Substitutions in a minibinder directed at bis(5'-adenosyl)-triphosphatase

The target was a eukaryotic bis(5'-adenosyl)-triphosphatase.

Target sequence: MTGFAFGKWPIPLSEVFFVRPLTWALVNYKPVVPGHVLVTTRRVVAHLADLTDEEAQELMTTLRTVSHAVQKHYGATALTVSLQDGVHAGQTVPHIHFHILPRRAGDFGNNDDVYPAIDASEAEHPAGEKKSVRADNEERKPRTEEDMAAEAETLRTLFSPWRQDA

Starting binder sequence: MDFSKMTKEEVRALLAKVKMMMPMKEGMVADLMENNGDPKVIAEIETQLLDLLTIKMQLEDLL

Predicted starting complex, target first:
């Protein structure tokens, strides 16, 4: 088992699709839209203010690289990129992470409806320190381990230097 | 890579090699982490592990 931790939660390699020295990316347990992924730091720190300069610089380049790849892969025309820095902004995993959501016209009736959905997805993540008490989830169901592994497999191919599918 | 043109015997042979390589690289990462290894080297090996996992899953789908 590799040493990828999201908060206190160990993340299996099968859910990881991109790694740099200080940052990495994982598929989401309860994605709001197809391609809703997370980008985070290797060091478990909660806030933007905790980042070293090197971490902050790498995190932004990882965010740019991953968001471009998932936008292209999922055929999206826009991106929502969201950071909840601190519990009063809705952070439930005390580990800085960006939500990346590939967006399309009409994916929500009101474009701003995505933000409550991000809050719900964040609250229901298994790594969160305060799990949601919502019994009925409006999203269909959490993804299985197999579904997450399959998405991560697909996303890994977007960054492989040996990819031959062109 | 496109493995779909391989015979099942070729797929099994490559899958066996991948399954042997992954634990070796996992051990390398663990050793480097324990010994304060260079984060860039660790990330390179972890990237190789991700590639191997992808290859493993693709080969398994062909069997």
């Amino acid at each position: 088992m590799t040493g990828f931790a999201f908060g206190k939660w160990p993340i299996p390699l099968s859910e990881v699709f991109f790694v740099r020295p200080l940052t990495w990316a994982l598929v989401n347990y309860k994605p709001v839209v197809p391609g809703h992924v997370l980008v985070t730091t290797r060091r478990v720190v909660a806030h933007l203010a905790d980042l070293t300069d090197e971490e902050a610089q790498e995190l932004m380049t990882t965010l740019r690289t991953v968001s471009h790849a998932v936008q292209k892969h999922y055929g999206a025309t826009a991106l929502t990129v969201s950071l909840q820095d601190g519990v009063h902004a809705g952070q439930t995993v005390p580990h800085i992470h960006f939500h990346i959501l590939p967006r399309r016209a009409g994916d929500f009736g009101n474009n701003d409806d995505v933000y409550p959905a991000i809050d719900a997805s964040e609250a229901e993540h298994p790594a969160g320190e305060k799990k949601s008490v919502r019994a009925d989830n409006e999203e269909r169901k959490p993804r299985t381990e197999e579904d997450m592994a399959a998405e991560a497999e697909t996303l890994r191919t977007l960054f492989s230097p040996w990819r031959q599918d062109a | 890579m496109d493995f779909s043109k391989m015979t099942k015997e070729e797929v099994r042979a490559l899958l066996a090699k991948v399954k042997m390589m992954m634990p070796m690289k996992e051990g390398m990462v663990a050793d480097l982490m324990e010994n304060n290894g260079d984060p860039k080297v660790i990330a390179e090996i972890e990237t190789q592990l991700l590639d191997l996992l992808t290859i493993k899953m693709q080969l398994e789908d062909l069997l």

All structures and effects described here were computed from models of the binding interface, and none was measured.

The starting binder served as the initial baseline, the best design so far. The first design introduced p.Pro39Leu in the binder's second helix, where proline only grazed target Pro21. Predicted affinity rose. Leucine rested against the Pro21 ring, suggesting that its longer nonpolar side chain covered this surface better. This design became the baseline.

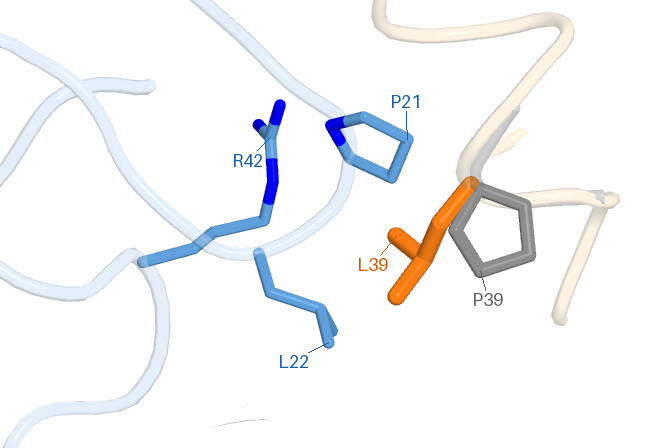
The p.Pro39Leu site, with the old side chain in gray, the new one in orange and target Pro21, Leu22 and Arg42 in blue. The close-ups each come from a single predicted structure, whose polar contacts are dashed; the discussion ignores those that don't recur across predictions.

The substitution p.Leu50Phe replaced a leucine that sat among target Leu13, Val16, Phe17, Phe18 and Arg156. Predicted affinity fell sharply, and the model could not place the binder reliably. Although phenylalanine is also hydrophobic, its rigid ring was probably too large for this pocket.

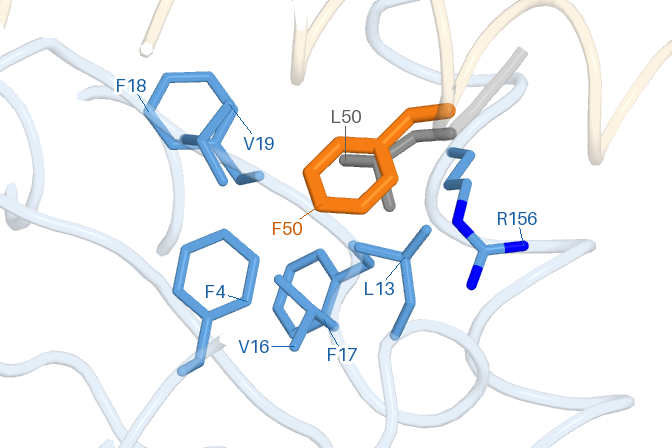
The p.Leu50Phe site with target Leu13, Val16, Phe17, Phe18 and Arg156.

One helical turn along, binder Leu53 lay against target Leu13, Ser14 and Arg156. The substitution p.Leu53Met was expected to reduce affinity. Methionine reached the same residues, so the contacts did not explain the decline.

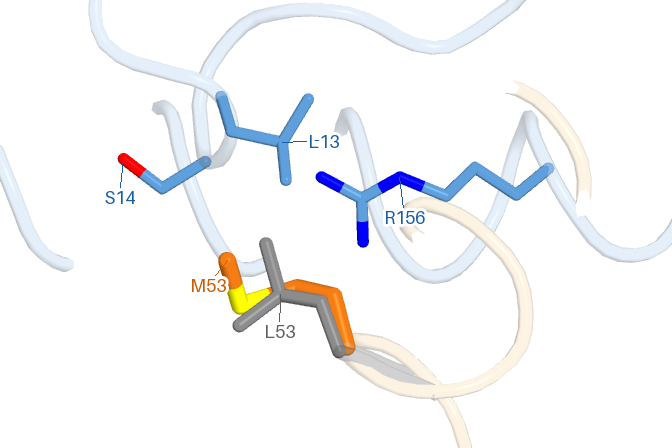
The p.Leu53Met site with target Leu13, Ser14 and Arg156.

In the binder's first helix, p.Met33Gln replaced a methionine that brushed target Arg42. Predicted affinity was essentially unchanged. Glutamine made only glancing contact with target Thr2, Gly3 and Arg42, consistent with a peripheral position that accepted either side chain. The baseline kept methionine.

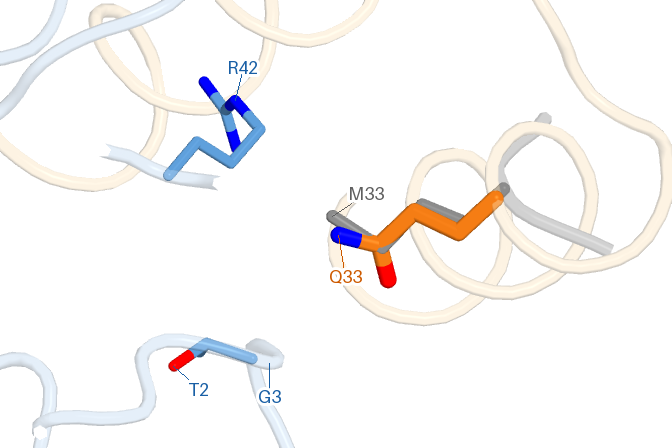
The p.Met33Gln site with target Thr2, Gly3 and Arg42.

With p.Leu53Phe, an aromatic ring took the place of the leucine adjoining target Leu13, Ser14 and Arg156. This design was less likely to bind, by the model. Phenylalanine retained Leu13 and Ser14 but lost Arg156, perhaps because the ring could not settle into the space that leucine had occupied.

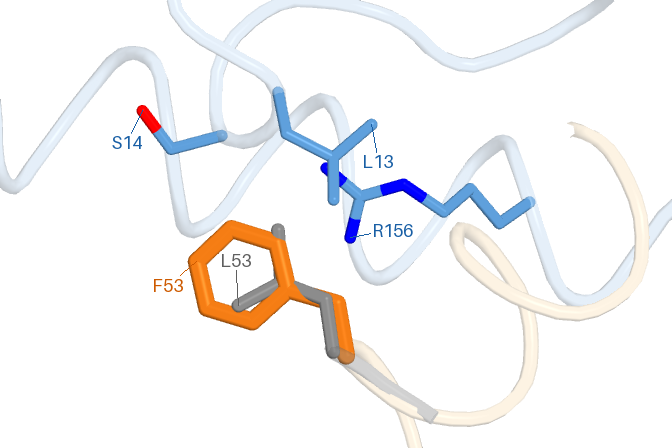
The p.Leu53Phe site with target Leu13, Ser14 and Arg156.

The substitution p.Leu50Arg put a positive charge where leucine had met target Leu13, Val16, Phe17, Phe18 and Arg156. It was predicted to diminish binding severely, and no dependable arrangement of the complex emerged. Burying a long, charged side chain among nonpolar groups, beside another arginine, would probably be costly.

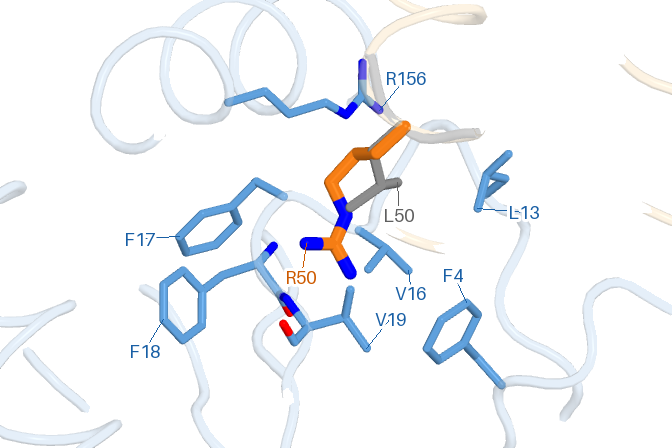
The p.Leu50Arg variant laid onto the baseline pose, with target Leu13, Val16, Phe17, Phe18 and Arg156.

The design p.Leu39Val + p.Ile55Val + p.Met57Phe altered a leucine resting on target Pro21, an isoleucine skimming target Trp162 and a methionine lying across target Ala149 and Glu153. Predicted affinity fell. Val39 still met Pro21, Val55 engaged Trp162 more fully, and binder Met33 gained contact with target Gly3, but Phe57 kept only Glu153. Losing Ala149 may have outweighed the gains, although the individual effects could not be separated.

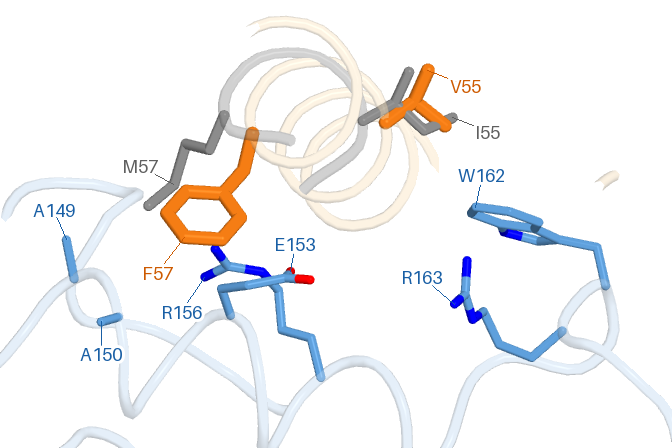
The p.Met57Phe and p.Ile55Val sites with target Ala149, Glu153 and Trp162.

In p.Ile42Glu + p.Thr47Ala + p.Thr54Glu, the original binder residues Ile42 and Thr47 lightly touched target Arg42 and Val19, respectively, while Thr54 formed a hydrogen bond to target Arg156. The design was far less likely to bind, by the model, and its position on the target was uncertain. Replacing the threonine hydroxyl with a negative charge near target Glu153 was one possible cause, but any of the substitutions could have contributed.

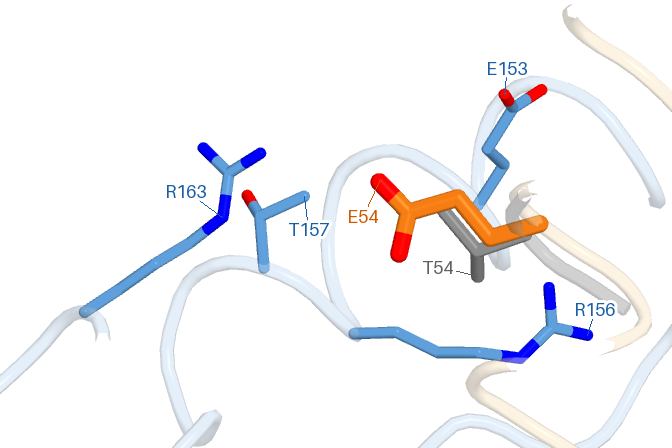
The p.Thr54Glu site with target Glu153, Arg156 and Thr157.

The substitution p.Leu53Asp exchanged the leucine beside target Leu13, Ser14 and Arg156 for a short acidic residue. Predicted affinity held about steady. Aspartate lost Ser14, kept its other contacts and formed a salt bridge with Arg156. Binder Leu49 also settled against target Leu13, and the backbone of binder Leu50 made a hydrogen bond to Arg156. These gains plausibly offset the loss of nonpolar surface. Leucine remained in the baseline.

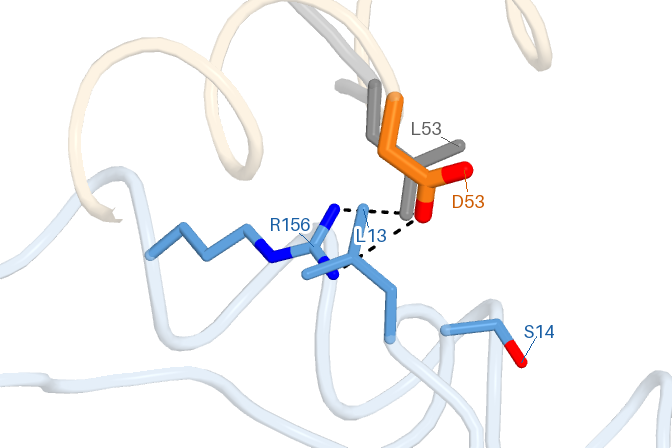
The p.Leu53Asp site with target Leu13, Ser14 and Arg156.

Near the binder's amino terminus, p.Lys5Gly removed a loop side chain that had no persistent contact with the target. Predicted binding stayed much the same. Glycine made no lasting contact either, as expected away from the interface, and it was not retained.

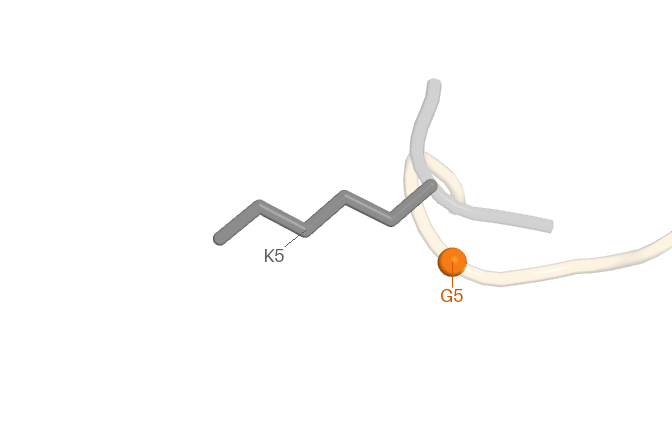
The p.Lys5Gly site, with no target residue close enough to be drawn.

Binder Asp51 just reached target Ser160 in the baseline. The substitution p.Asp51Ser had no appreciable effect on predicted affinity. Serine had no consistent target partner, implying that the light contact had contributed little in this background. The baseline kept aspartate.

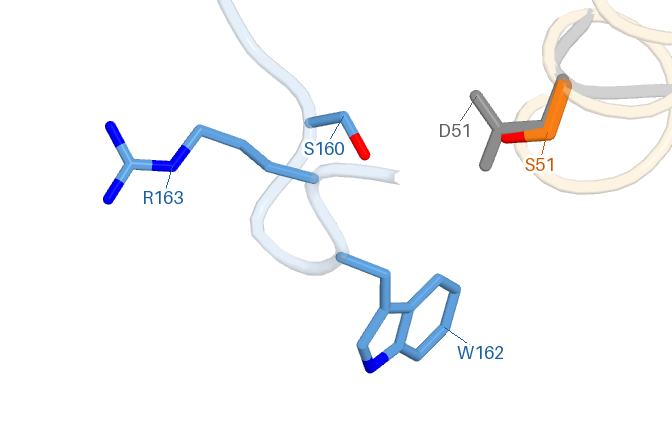
The p.Asp51Ser site with target Ser160, Trp162 and Arg163.

The substitution p.Leu53Tyr offered a hydroxyl-bearing ring in place of the leucine contacting target Leu13, Ser14 and Arg156. It was expected to reduce affinity. Like phenylalanine, tyrosine met Leu13 and Ser14 but missed Arg156, strengthening the inference that aromatic rings fitted poorly here.

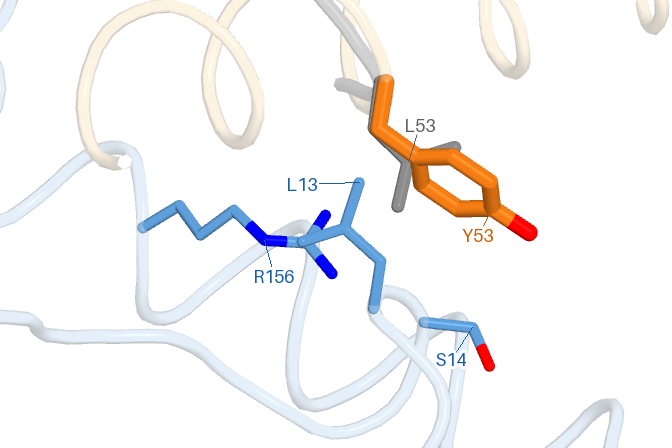
The p.Leu53Tyr site with target Leu13, Ser14 and Arg156.

The design p.Met22Ala + p.Ile42Met + p.Leu49Phe changed marginal contacts: binder Met22 and Leu49 grazed target Leu13, and binder Ile42 grazed target Arg42. Predicted affinity dropped steeply. Ala22 lost touch with the target, while Met42 and Phe49 pressed more closely against Arg42 and Leu13, respectively. However, binder Leu50 lost target Phe17 and Phe18, and binder Leu53 lost target Ser14. Added bulk at the rim may have lifted the helix from its central pocket.

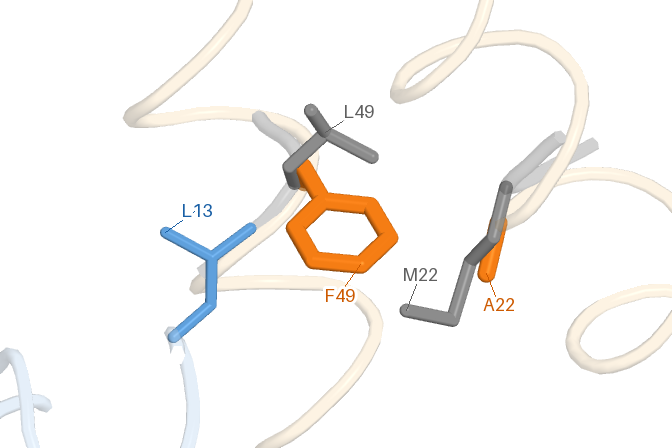
The p.Leu49Phe and p.Met22Ala sites with target Leu13.

In p.Leu39Ile + p.Leu50Thr + p.Met57His, the substitutions replaced the leucine on target Pro21, the leucine in the pocket around target Phe17 and the methionine on target Ala149 and Glu153. The combination was predicted to diminish binding greatly, and the model found no convincing placement. Small, polar threonine may have left the pocket underfilled, although this design did not isolate its effect.

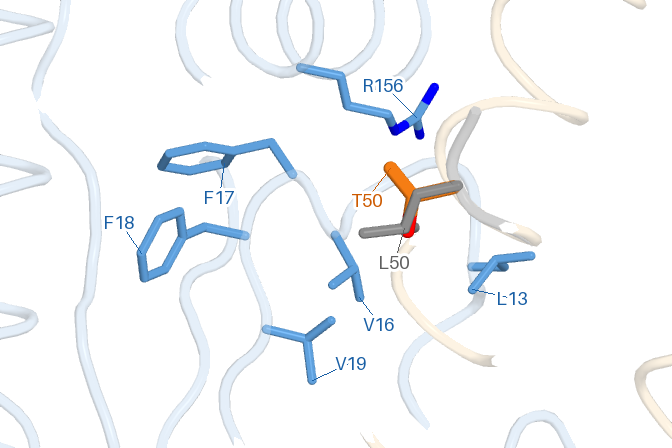
The p.Leu50Thr variant laid onto the baseline pose, with target Leu13, Val16, Phe17, Phe18 and Arg156.

The design p.Ile42Lys + p.Leu50Ile + p.Leu53Ala changed the isoleucine brushing target Arg42 and both leucines lying against target Leu13 and Arg156. It was much less likely to bind, by the model, which left its orientation unresolved. Reshaping one leucine while truncating the other could have weakened the hydrophobic center, and lysine might also have been repelled by target Arg42.

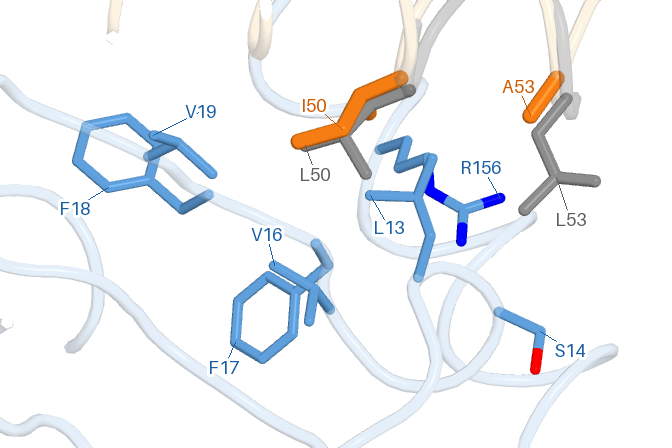
The p.Leu50Ile and p.Leu53Ala sites with target Leu13, Ser14, Phe17, Phe18 and Arg156.

With p.Leu39Gln + p.Leu53Glu + p.Met57Ser, polar residues replaced the side chains resting on target Pro21, on target Leu13, Ser14 and Arg156, and on target Ala149 and Glu153, respectively. A large fall in predicted affinity followed. Gln39 still met Pro21. Glu53 lost Leu13 and, unlike aspartate, made no salt bridge with Arg156, while Ser57 gave up the methionine's packing for a hydrogen bond to Glu153. That bond apparently could not repay the combined loss of nonpolar contact.

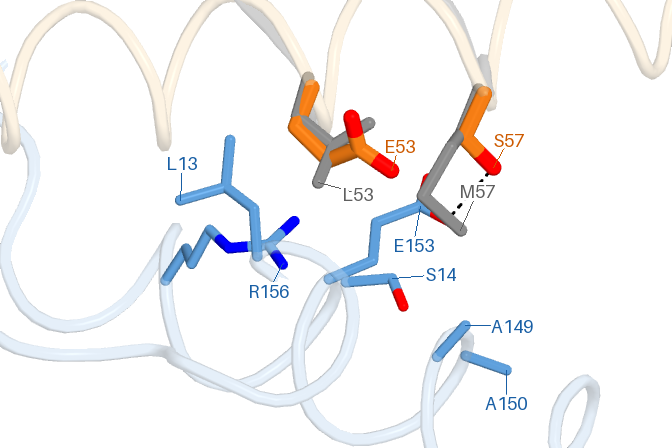
The p.Leu53Glu and p.Met57Ser sites with target Leu13, Ser14, Ala149, Glu153 and Arg156.

In p.Met33Gln + p.Glu44Lys + p.Asp61Arg, the original methionine skimmed target Arg42, the glutamate had no regular target partner, and the aspartate lay near the like charge of target Glu153. This design was expected to enhance affinity. Gln33 lightly touched target Thr2 and Arg42, Lys44 remained without a partner, and Arg61 formed a salt bridge with Glu153. Turning repulsion into attraction was the likeliest explanation, since p.Met33Gln had been neutral alone, but p.Asp61Arg was not tested separately. All three substitutions entered the baseline.

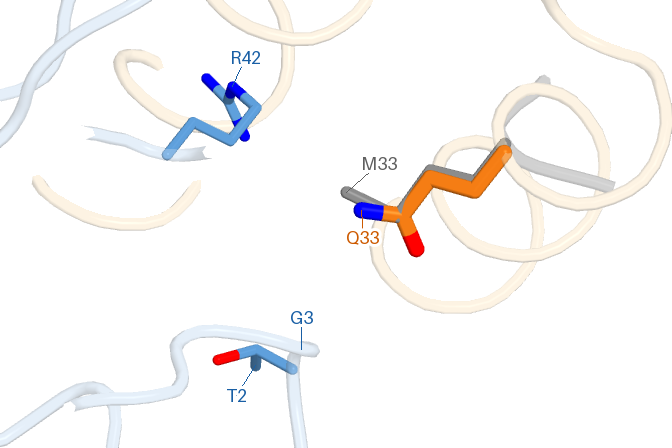
The p.Met33Gln site with target Thr2, Gly3 and Arg42.

The design p.Thr54Tyr + p.Gln58Lys + p.Arg61Tyr altered the residues facing target Glu153. Binder Thr54 lay against it while hydrogen bonding to target Arg156, Gln58 brushed it, and Arg61 supplied the salt bridge. Predicted affinity fell substantially. Tyr54 contacted target Glu153, Thr157 and Trp162, binder Ile55 gained contact with Trp162, and Lys58 still only brushed Glu153. The hydrogen bond and salt bridge were gone, however, with Tyr61 finding no partner, and binder Leu50 lost target Phe18. The extra packing seemed a poor exchange for these interactions.

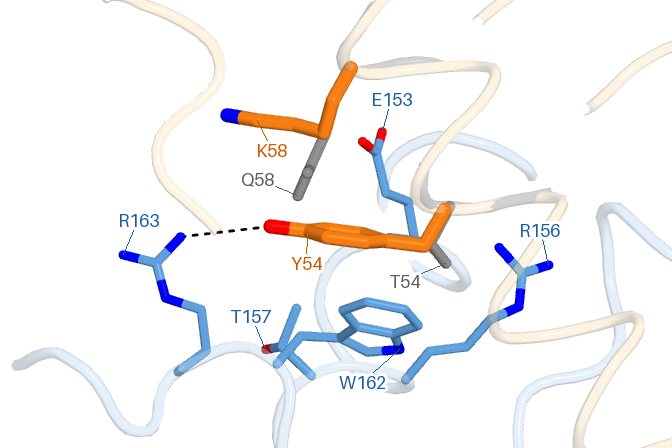
The p.Thr54Tyr and p.Gln58Lys sites with target Glu153, Arg156, Thr157 and Trp162.

In p.Glu46Asp + p.Leu50Ile + p.Asp51Asn, the original glutamate lay against target Phe4 and Val19 and paired with target Arg42, while the leucine filled the central pocket. In this baseline, the aspartate both rested on target Trp162 and formed a hydrogen bond to it. The combination was predicted to diminish binding. Asp46 preserved the glutamate's contacts, but Ile50 lost target Phe18, Asn51 only skimmed Trp162, and binder Leu53 lost target Arg156. Isoleucine could therefore occupy the pocket, though apparently less completely, and the weakened Trp162 contact may have added to the cost.

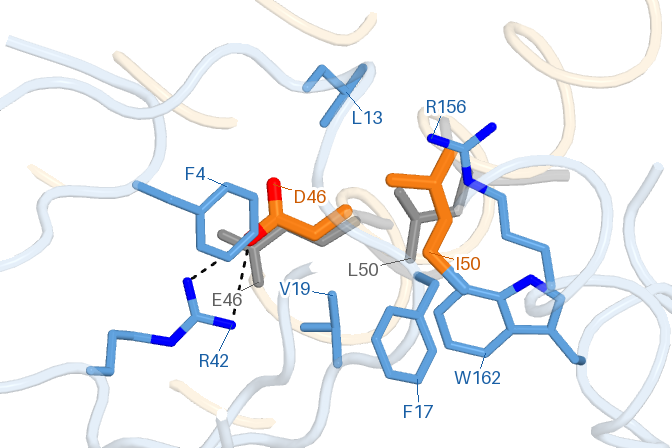
The p.Leu50Ile and p.Glu46Asp sites with target Phe4, Leu13, Phe17, Val19, Arg42 and Arg156.

The best design overall carried p.Met33Gln + p.Pro39Leu + p.Glu44Lys + p.Asp61Arg. Its predicted affinity was far higher than that of the starting binder, and its interface was modelled with confidence.

Final binder sequence: MDFSKMTKEEVRALLAKVKMMMPMKEGMVADLQENNGDLKVIAKIETQLLDLLTIKMQLERLL

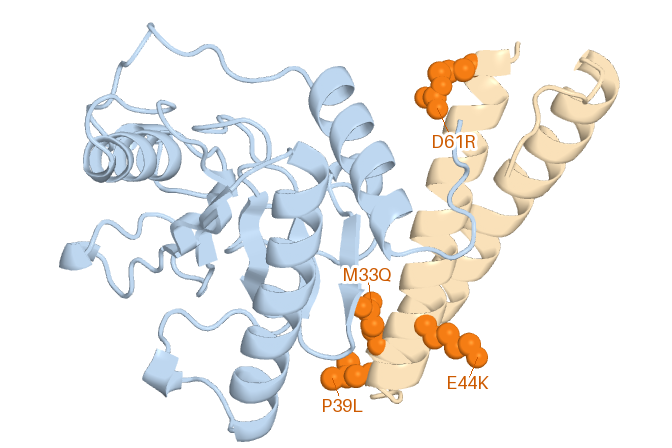
The final complex, with the target in pale blue, the binder in pale orange and side chains that differ from the start as orange spheres.

The predictions favored an interface carried by the binder's second helix and centered on Leu50, in the pocket formed by target Leu13, Val16, Phe17, Phe18 and Arg156. Every design that replaced this leucine lowered predicted affinity, as did those in which neighboring substitutions coincided with its losing Phe18. Binder position 53 suited leucine, or aspartate paired with target Arg156, but not methionine or aromatic rings.

Toward one end of the helix, the models favored leucine at position 39, joining binder Lys40 and Ala43 around target Pro21, and retained an acid at position 46 opposite target Arg42. Toward the other, they favored Thr54 hydrogen bonded to target Arg156, Met57 across target Ala149 and Glu153, and positively charged Arg61 paired with Glu153, although this evidence came from combined substitutions. Binder Asp51 added a hydrogen bond to target Trp162, but had been replaceable in an earlier baseline, as had Lys5 and Met33. The predictions argued against aromatic bulk or positive charge in the central pocket, negative charge facing Glu153, and extra peripheral packing gained at the expense of the central leucines.